# Helical recognition at an acidic surface of 5-demethoxyubiquinone hydroxylase

A lone arginine stood among the many glutamates and aspartates of the target site, a helical surface of fungal mitochondrial 5-demethoxyubiquinone hydroxylase. A 66-residue minibinder was varied against this surface, with each round of substitutions made on the running best. All structures and outcomes described here came from computation, and only experiments could confirm them.

Target sequence: MVNSWQNMHLERKRHVLVDNIIRVDRAGELAANWIYSGQHAVLGSDVKMGSLIQNMWEQEKKHLSVMDKLQLQYRVRPTALSDVAKGVSFALGVSTALMGNEAAMACTEAVETVIGEHYDDQLKELESVTGDDEIEDLKRIIAEFRDDELEHLDTAVEHHSQRAPAHALLSAVIGKGCEVAIDLCKRV

Starting binder sequence: QDDDDLDDLASDQMARYLILRLEYLVRKADANGNTPEIQAKIAETAAKLRAVSPEDEDFIREVERR

Structure prediction before any mutation:
Amino acid sequence: MVNSWQNMHLERKRHVLVDNIIRVDRAGELAANWIYSGQHAVLGSDVKMGSLIQNMWEQEKKHLSVMDKLQLQYRVRPTALSDVAKGVSFALGVSTALMGNEAAMACTEAVETVIGEHYDDQLKELESVTGDDEIEDLKRIIAEFRDDELEHLDTAVEHHSQRAPAHALLSAVIGKGCEVAIDLCKRV
Amino acid sequence: QDDDDLDDLASDQMARYLILRLEYLVRKADANGNTPEIQAKIAETAAKLRAVSPEDEDFIREVERR
């Protein structure tokens, strides 16, 4: 039987894990929201691309709404990087959309690959925690969001993301930037 | 030679993306049924991964076995 001191220690570890997950994931959903907002500002009136961007953006709005509720429920502080993430993400969405449809989709591909991997890694980390109804609820949410992000990735590729000018450079820079941003959100 | 480094980075990222996409499509097939549309996407994605990353052949065959 685990004694009272060990129970307090395990609950602190659980709180830190949940806190970090919600803080980082909300930042990612906020960033995705502002990327799509930027892309929509440029391509929103395009007959095909506007509708496609709007659909993905609406799903990210739902994701952010869920993360906002979780943040309040668990009293998670927002990352210190929130305002920088908004500005950088909007600029990224605008600039890649100005380069054309394929560059906008290359941005989506790169971002969603990193976010999909991130959510998948979180699910693997959470698999070690059993017998906790709140963790099981969190797992269901993260798994749904992971698959939604991978659907956006699939959509980006179907709309020729890989034909973007300098696709390898865009993918490397955006992908690495996202990985660094996730790591920083874990720390601040 | 420096071009080879950029090509390697692009190929590695493409392989990561295609592996994630295959895993997603398999989960979608498990959840919603392996429809002809999902099978076609799996086959297309597997072909692309095989072209970019021949060393992932065992993983590709495992996905295709489903």
């Amino acid at each position: 039987m685990v004694n009272s001191w060990q129970n307090m220690h395990l609950e602190r570890k659980r709180h830190v894990l949940v806190d970090n997950i919600i803080r980082v994931d909300r930042a990612g959903e906020l960033a995705a929201n502002w990327i799509y907002s930027g892309q929509h500002a440029v391509l929103g009136s395009d007959v095909k691309m506007g509708s496609l961007i709007q659909n993905m953006w609406e799903q990210e709005k739902k994701h952010l709404s869920v993360m906002d509720k979780l943040q309040l429920q668990y009293r998670v502080r927002p990352t210190a990087l929130s305002d920088v993430a908004k500005g950088v993400s909007f600029a990224l969405g605008v600039s890649t959309a100005l380069m054309g449809n394929e560059a906008a989709m290359a941005c989506t591909e790169a971002v969603e690959t990193v976010i999909g991997e991130h959510y998948d890694d979180q699910l693997k980390e959470l698999e070690s925690v059993t017998g906790d109804d709140e963790i099981e609820d969190l797992k269901r949410i993260i798994a749904e969001f992971r698959d939604d992000e991978l659907e956006h990735l699939d959509t980006a590729v179907e709309h020729h993301s890989q034909r973007a000018p300098a696709h390898a450079l865009l993918s490397a820079v955006i992908g690495k930037g996202c990985e660094v941003a996730i790591d920083l959100c874990k720390r601040v | 030679q420096d071009d080879d480094d950029l090509d390697d980075l692009a190929s590695d990222q493409m392989a990561r993306y295609l592996i994630l996409r295959l895993e997603y499509l398999v989960r979608k097939a498990d959840a919603n049924g392996n429809t002809p549309e999902i099978q076609a996407k799996i086959a297309e994605t597997a072909a692309k991964l095989r072209a970019v990353s021949p060393e992932d052949e065992d993983f590709i065959r495992e996905v295709e076995r489903r």

## Round 1: L9F + Y24L

The first pair of substitutions, L9F + Y24L in the binder's first helix, left predicted affinity about unchanged. F9 kept the leucine's contact with target A172 and added S171. L24 lay against target D147 and L150, as the tyrosine had, and also reached E151, which gained a salt bridge with binder K28. The substitutions may each have been neutral or may have offset one another, and neither was kept.

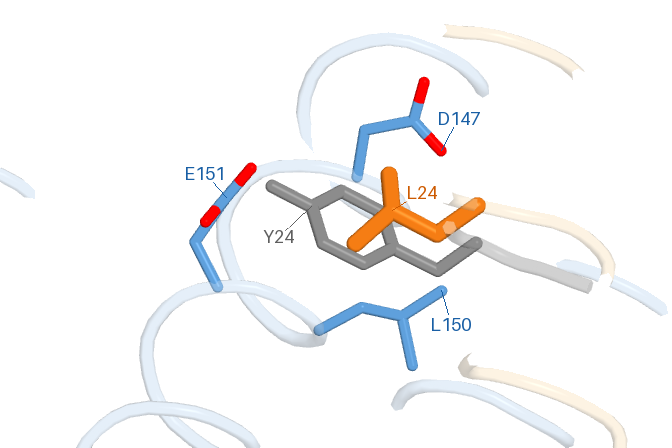
Y24L beside target D147, L150 and E151, with the old side chain in gray, the new one in orange and target residues in blue. Here and below, any dashes link polar atoms that lie close in one sampled model; only those that persist from model to model count as bonds in the text.

## Round 2: L9H + L20A

With L9H + L20A, the design ranked worse. Binder L9 had touched target A172, and L20 had rested on T113, E117 and L150. The variant could not be placed reliably on the target. Shortening residue 20 probably removed useful nonpolar surface, although the more polar histidine may also have contributed.

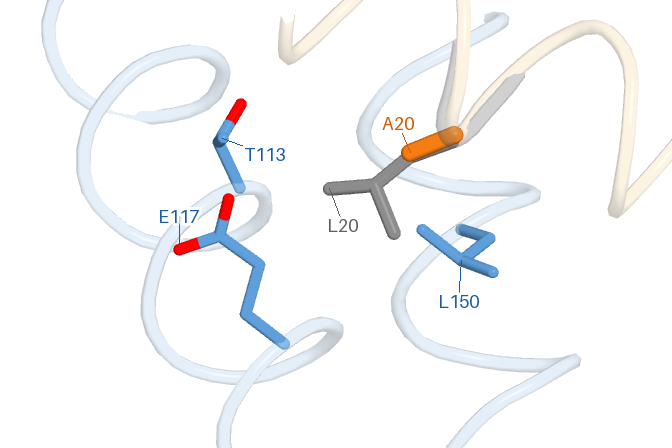
L20A laid onto the earlier design's pose, with target T113, E117 and L150.

## Round 3: Y24T

The single substitution Y24T gave a poorer predicted binder. The tyrosine had covered target D147 and L150, and no dependable arrangement emerged for its replacement. Threonine is short, branches close to the backbone and is a modest helix former, so it plausibly failed to span the gap. The starting design remained the running best.

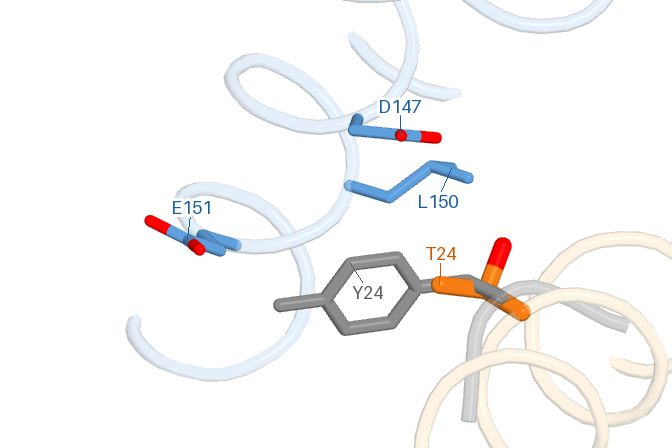
Y24T near target D147, L150 and E151.

## Round 4: Q13Y + M14Q

Q13Y + M14Q, in the middle of the first helix, was predicted to stabilize the complex. Binder Q13 had contacted target S171 and A172, with a hydrogen bond to the A172 backbone. Y13 extended across A172, G175 and E179, hydrogen-bonding to E179 and to the backbone of G175 and K176. Because glycine lacks a side chain, G175 offered room for a ring to approach the target helix.

Binder Q14 only grazed target E109, Q162 and H167, whereas methionine had packed against Q162. Nearby, binder Y17 gained contact with T113, and R21 lost its packing against D154. The contacts pointed toward the tyrosine as the source of the gain, but the substitutions were not tested separately. Both were carried forward.

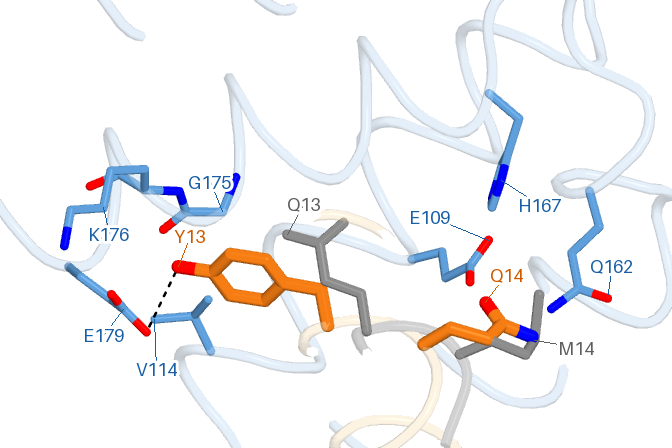
Q13Y + M14Q among target E109, V114, Q162, H167, G175, K176 and E179.

## Round 5: R16W + L20K

Predicted affinity decreased sharply with R16W + L20K. Binder R16 had formed salt bridges with target E117 and E179, while L20 sat against T113, G116 and E117. The variant's binding geometry was uncertain. Losing the ion pairs, putting a charge into a packed position, or both could have accounted for the decline.

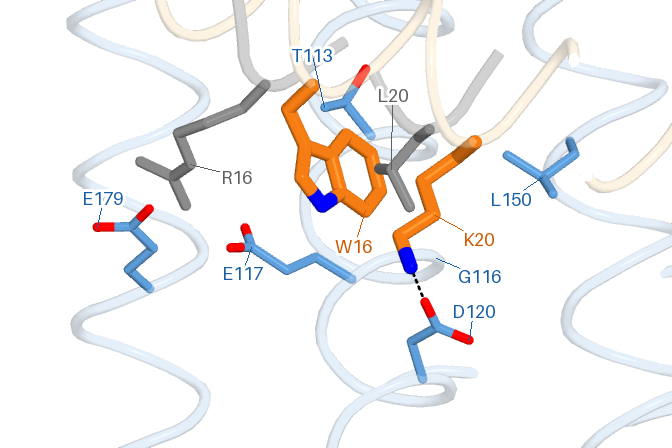
R16W + L20K with target T113, G116, E117, D120, L150 and E179.

## Round 6: L9F

L9F, this time alone, outperformed the running best in silico. Where leucine had reached only target A172, phenylalanine spread over V114, A172, G175, K176 and E179. Binder Y13, a helical turn away, gave up packing on A172 and G175, met A110 and formed a hydrogen bond to E109. Binder A10 lost contact with A168.

The two rings appeared to share a broader patch than the earlier side chains had covered. Round 1 had lacked Y13 and included Y24L, either of which might explain its different result. F9 was retained.

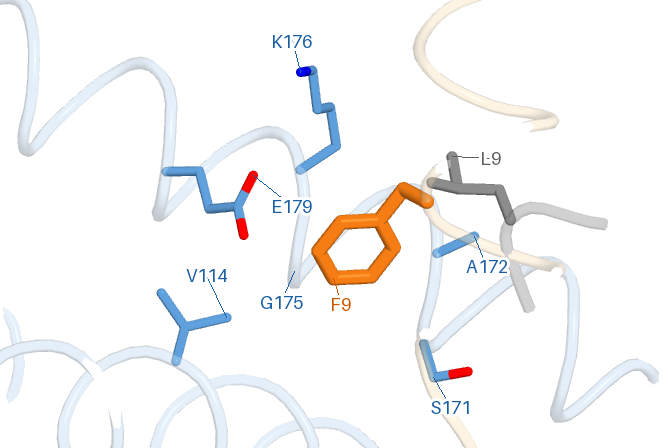
L9F against target V114, S171, A172, G175, K176 and E179.

## Round 7: Q14Y

The Q14Y variant ranked far worse. Binder Q14 had merely brushed target Q162 and H167, so lost contacts did not explain the size of the drop. The variant had no reliable placement, and it remained only a possibility that the rigid ring was too bulky for this spot.

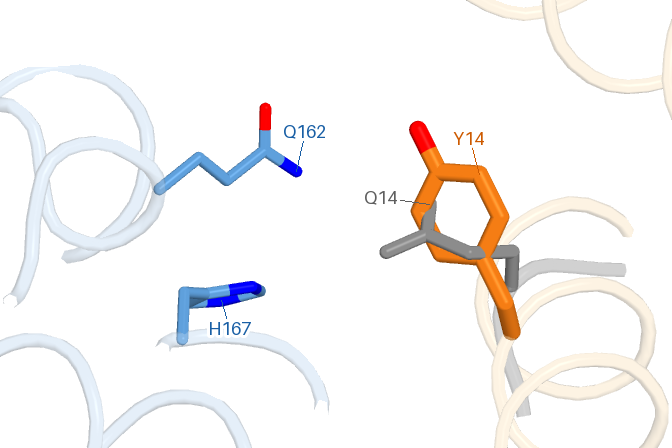
Q14Y beside target Q162 and H167.

## Round 8: Y24H

Y24H was predicted to destabilize the complex. Histidine still lay against target D147 and L150, but its contact with E151 changed from packing to a hydrogen bond. Binder K28 gained a salt bridge to E151, and Y13 lost its hydrogen bond to E109. Together with Y24T, this suggested that nonpolar coverage at position 24 was worth more than added polar contacts.

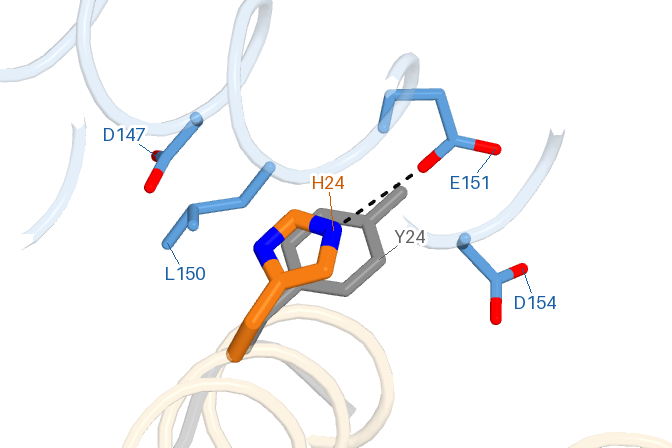
Y24H with target D147, L150, E151 and D154.

## Round 9: Y24W + R27W

Introducing Y24W + R27W toward the end of the first helix produced a far poorer predicted binder. Binder Y24 had covered target D147, L150 and E151, and R27 had paired with D147 while lying against R146, the site's lone arginine. No trustworthy model of the complex resulted. Crowding by the indoles and loss of the salt bridge were both plausible causes.

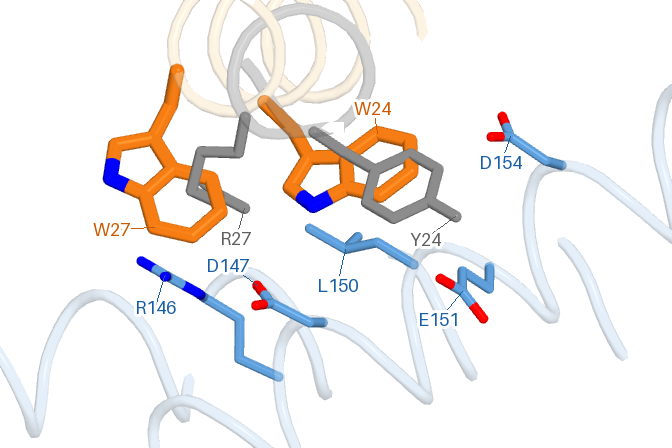
Y24W + R27W facing target R146, D147, L150, E151 and D154.

## Round 10: Q14R + E37S

The combination Q14R + E37S underperformed in silico. Binder R14 lost the glutamine's light touch on target Q162 and H167 and found no lasting partner. In the second helix, S37 removed a negative charge near target E158 but made no steady contact itself. Relieving that repulsion should in principle have helped, so the contacts left the result largely unexplained.

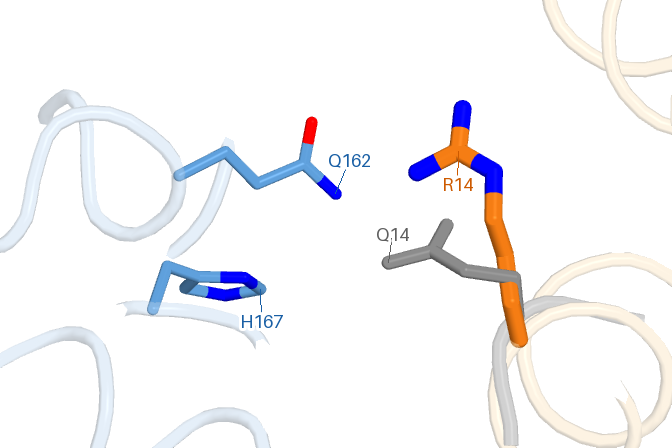
Q14R near target Q162 and H167.

## Round 11: Q14H + R21K

Q14H + R21K brought a large decrease in predicted affinity. Binder R21 had formed a salt bridge with target D154. Lysine preserved the charge but lacked arginine's reach and broad hydrogen-bonding group. Histidine, meanwhile, put another ring where tyrosine had fared badly. With the variant's position on the target unresolved, neither substitution could be singled out.

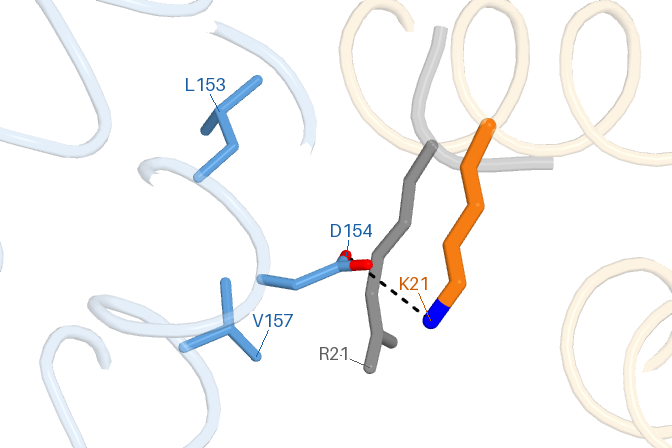
R21K alongside target L153, D154 and V157.

## Round 12: L20R + R27Y

The design carrying L20R + R27Y ranked far worse. Binder L20 had nestled among target T113, G116, E117 and L150, and R27 had bridged to D147. The new contacts could not be assigned with confidence. As in round 5, a charge at position 20 came with the removal of a salt-bridging arginine, so the case for leucine was consistent but indirect.

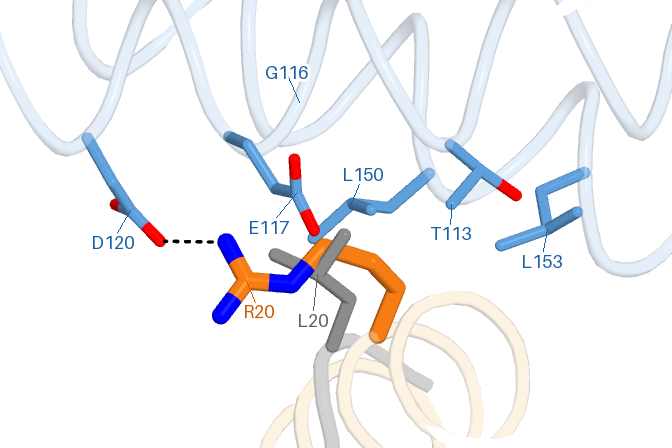
L20R amid target T113, G116, E117, D120, L150 and L153.

## Round 13: Y24R + K41V

Y24R + K41V was predicted to destabilize the complex severely. It removed both the binder ring over target D147, L150 and E151 and the second helix's salt bridges to D154 and E158. No convincing bound arrangement was found. Any attraction between R24 and the nearby acids apparently did not make up for these changes, and the round 6 design remained the running best.

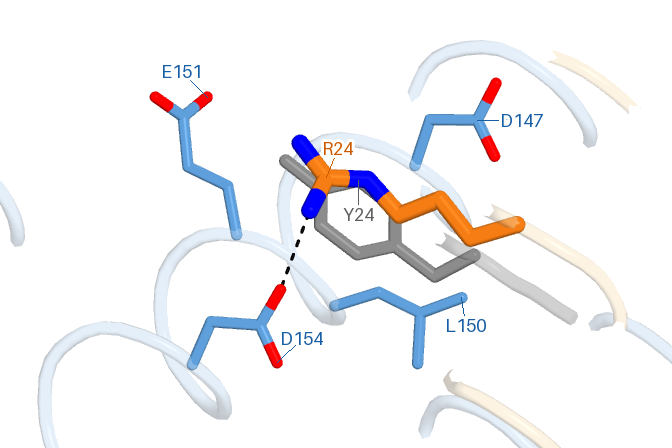
Y24R opposite target D147, L150, E151 and D154.

## Round 14: Y17V

Predicted affinity increased with Y17V. The tyrosine had leaned on target L153, V157 and Q162, whereas valine touched T113. Other binder residues gained contacts: F9 with S171, L20 with L153, and Y13 with the backbone of A110 through a hydrogen bond. The smaller side chain may have let the whole helix settle more comfortably against the target. V17 was carried forward.

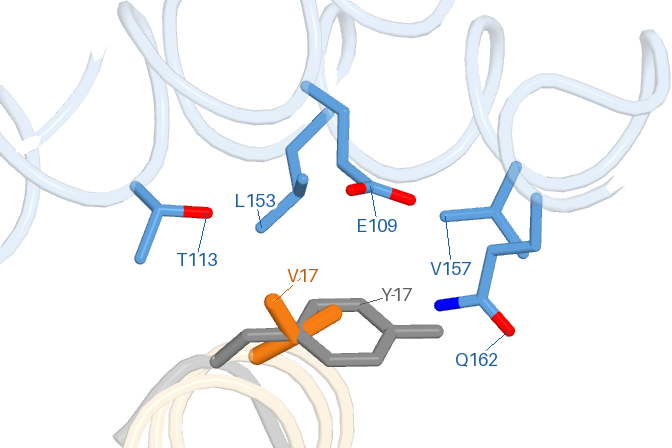
Y17V with target E109, T113, L153, V157 and Q162.

## Round 15: F9L

The reversion F9L ranked about level with the running best. Phenylalanine had contacted target S171, A172 and K176, while leucine only skimmed A172. Binder V17 picked up E109, and R16 lost its packing against E117. The advantage of the ring in round 6 therefore seemed to depend on its surroundings, which now included V17. F9 stayed in place.

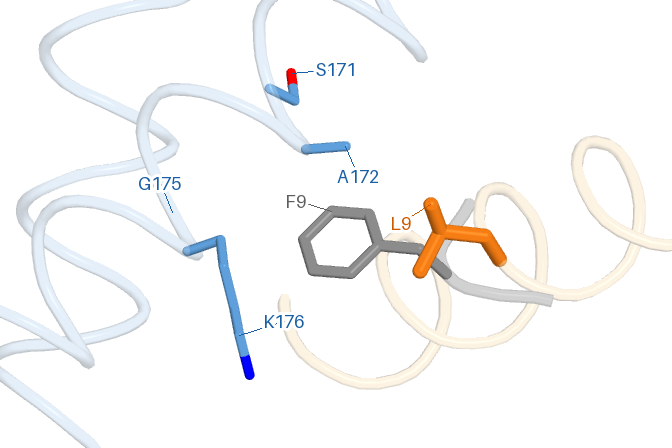
F9L near target S171, A172, G175 and K176.

## Round 16: Y13F + A40R

Y13F + A40R yielded a better predicted binder. Without the hydroxyl, binder residue 13 lost its hydrogen bonds to target E109 and the A110 backbone. The ring kept its packing on A110, T113 and S171 and now reached V114, A172 and G175, a largely nonpolar setting suited to phenylalanine.

In the second helix, A40 had made no steady contact, whereas R40 formed a salt bridge with target E158. Binder R21 also paired with E158, and K41 ceased to. Packing shifted too, as binder V17 gained E109, L20 exchanged L153 for G116, and F9 left S171. The ring's fit, the reorganized charges or both may have supplied the gain, and both substitutions were kept.

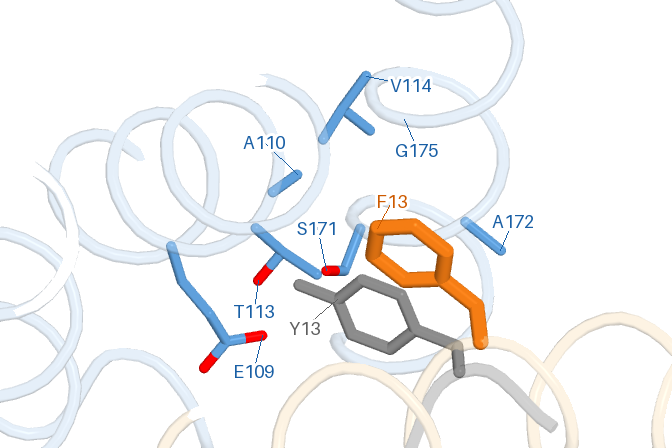
Y13F among target E109, A110, T113, V114, S171, A172 and G175.

## Round 17: R27E

The charge reversal R27E made no appreciable difference to predicted affinity. Binder R27 had paired with target D147 while sitting near the like-charged R146, and E27 paired with R146 while sitting near D147. Binder Q14 gained hydrogen bonds to E109 and Q162, L20 traded E117 for L153, and R21 lost L153. Either charge at position 27 met both attraction and repulsion, which probably explained the tie. R27 was retained.

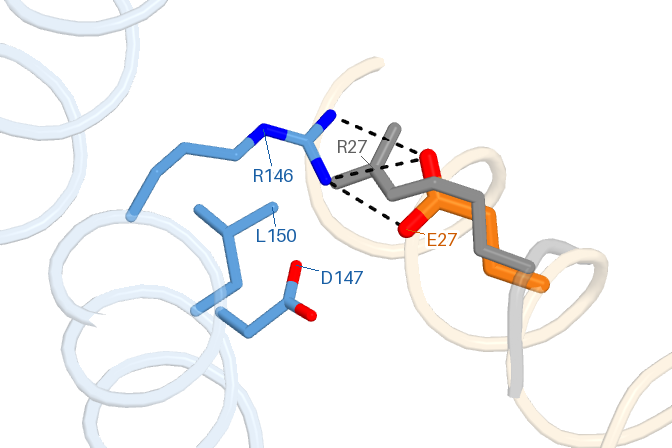
R27E beside target R146, D147 and L150.

## The final design

The best design overall was that of round 16, which differed from the start by L9F + Q13F + M14Q + Y17V + A40R. It ranked far better than the starting design, and its interface was predicted with confidence.

Final binder sequence: QDDDDLDDFASDFQARVLILRLEYLVRKADANGNTPEIQRKIAETAAKLRAVSPEDEDFIREVERR

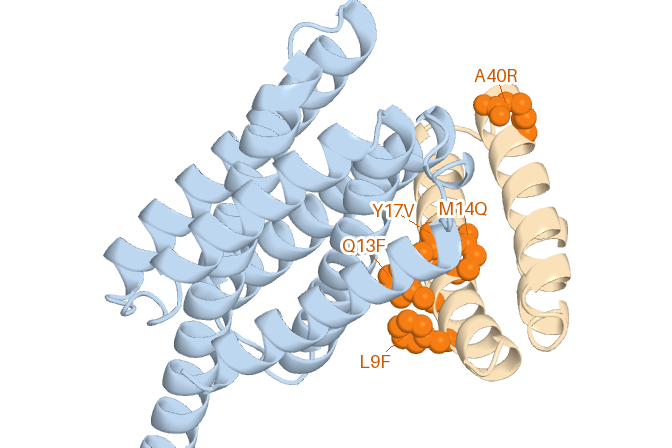
The whole final complex, with the target in pale blue, the binder in pale orange and side chains that differ from the start as orange spheres.

## What the target wanted from a binder

The predictions favored a nonpolar stripe along the binder's first helix, at positions 9, 13, 17, 20 and 24. The best design placed an aromatic ring at 13, between target A110, V114 and G175, and a compact valine at 17 against T113. It kept leucine at 20 beside G116 and tyrosine at 24 over L150. Phenylalanine at 9 helped in one setting, although leucine later served about equally well.

Positive side chains flanked this stripe, with binder R16 meeting target E117 and E179, and R21, R40 and K41 gathered around D154 and E158. Position 27 accepted either arginine or glutamate.

The clearest things to avoid were tyrosine in place of glutamine at 14 and smaller polar residues at 24. Variants that replaced L20 with alanine or a positive residue, or that altered R16, R21 or K41, were also poorer predicted binders, but each carried a second substitution, so those cautions were less certain.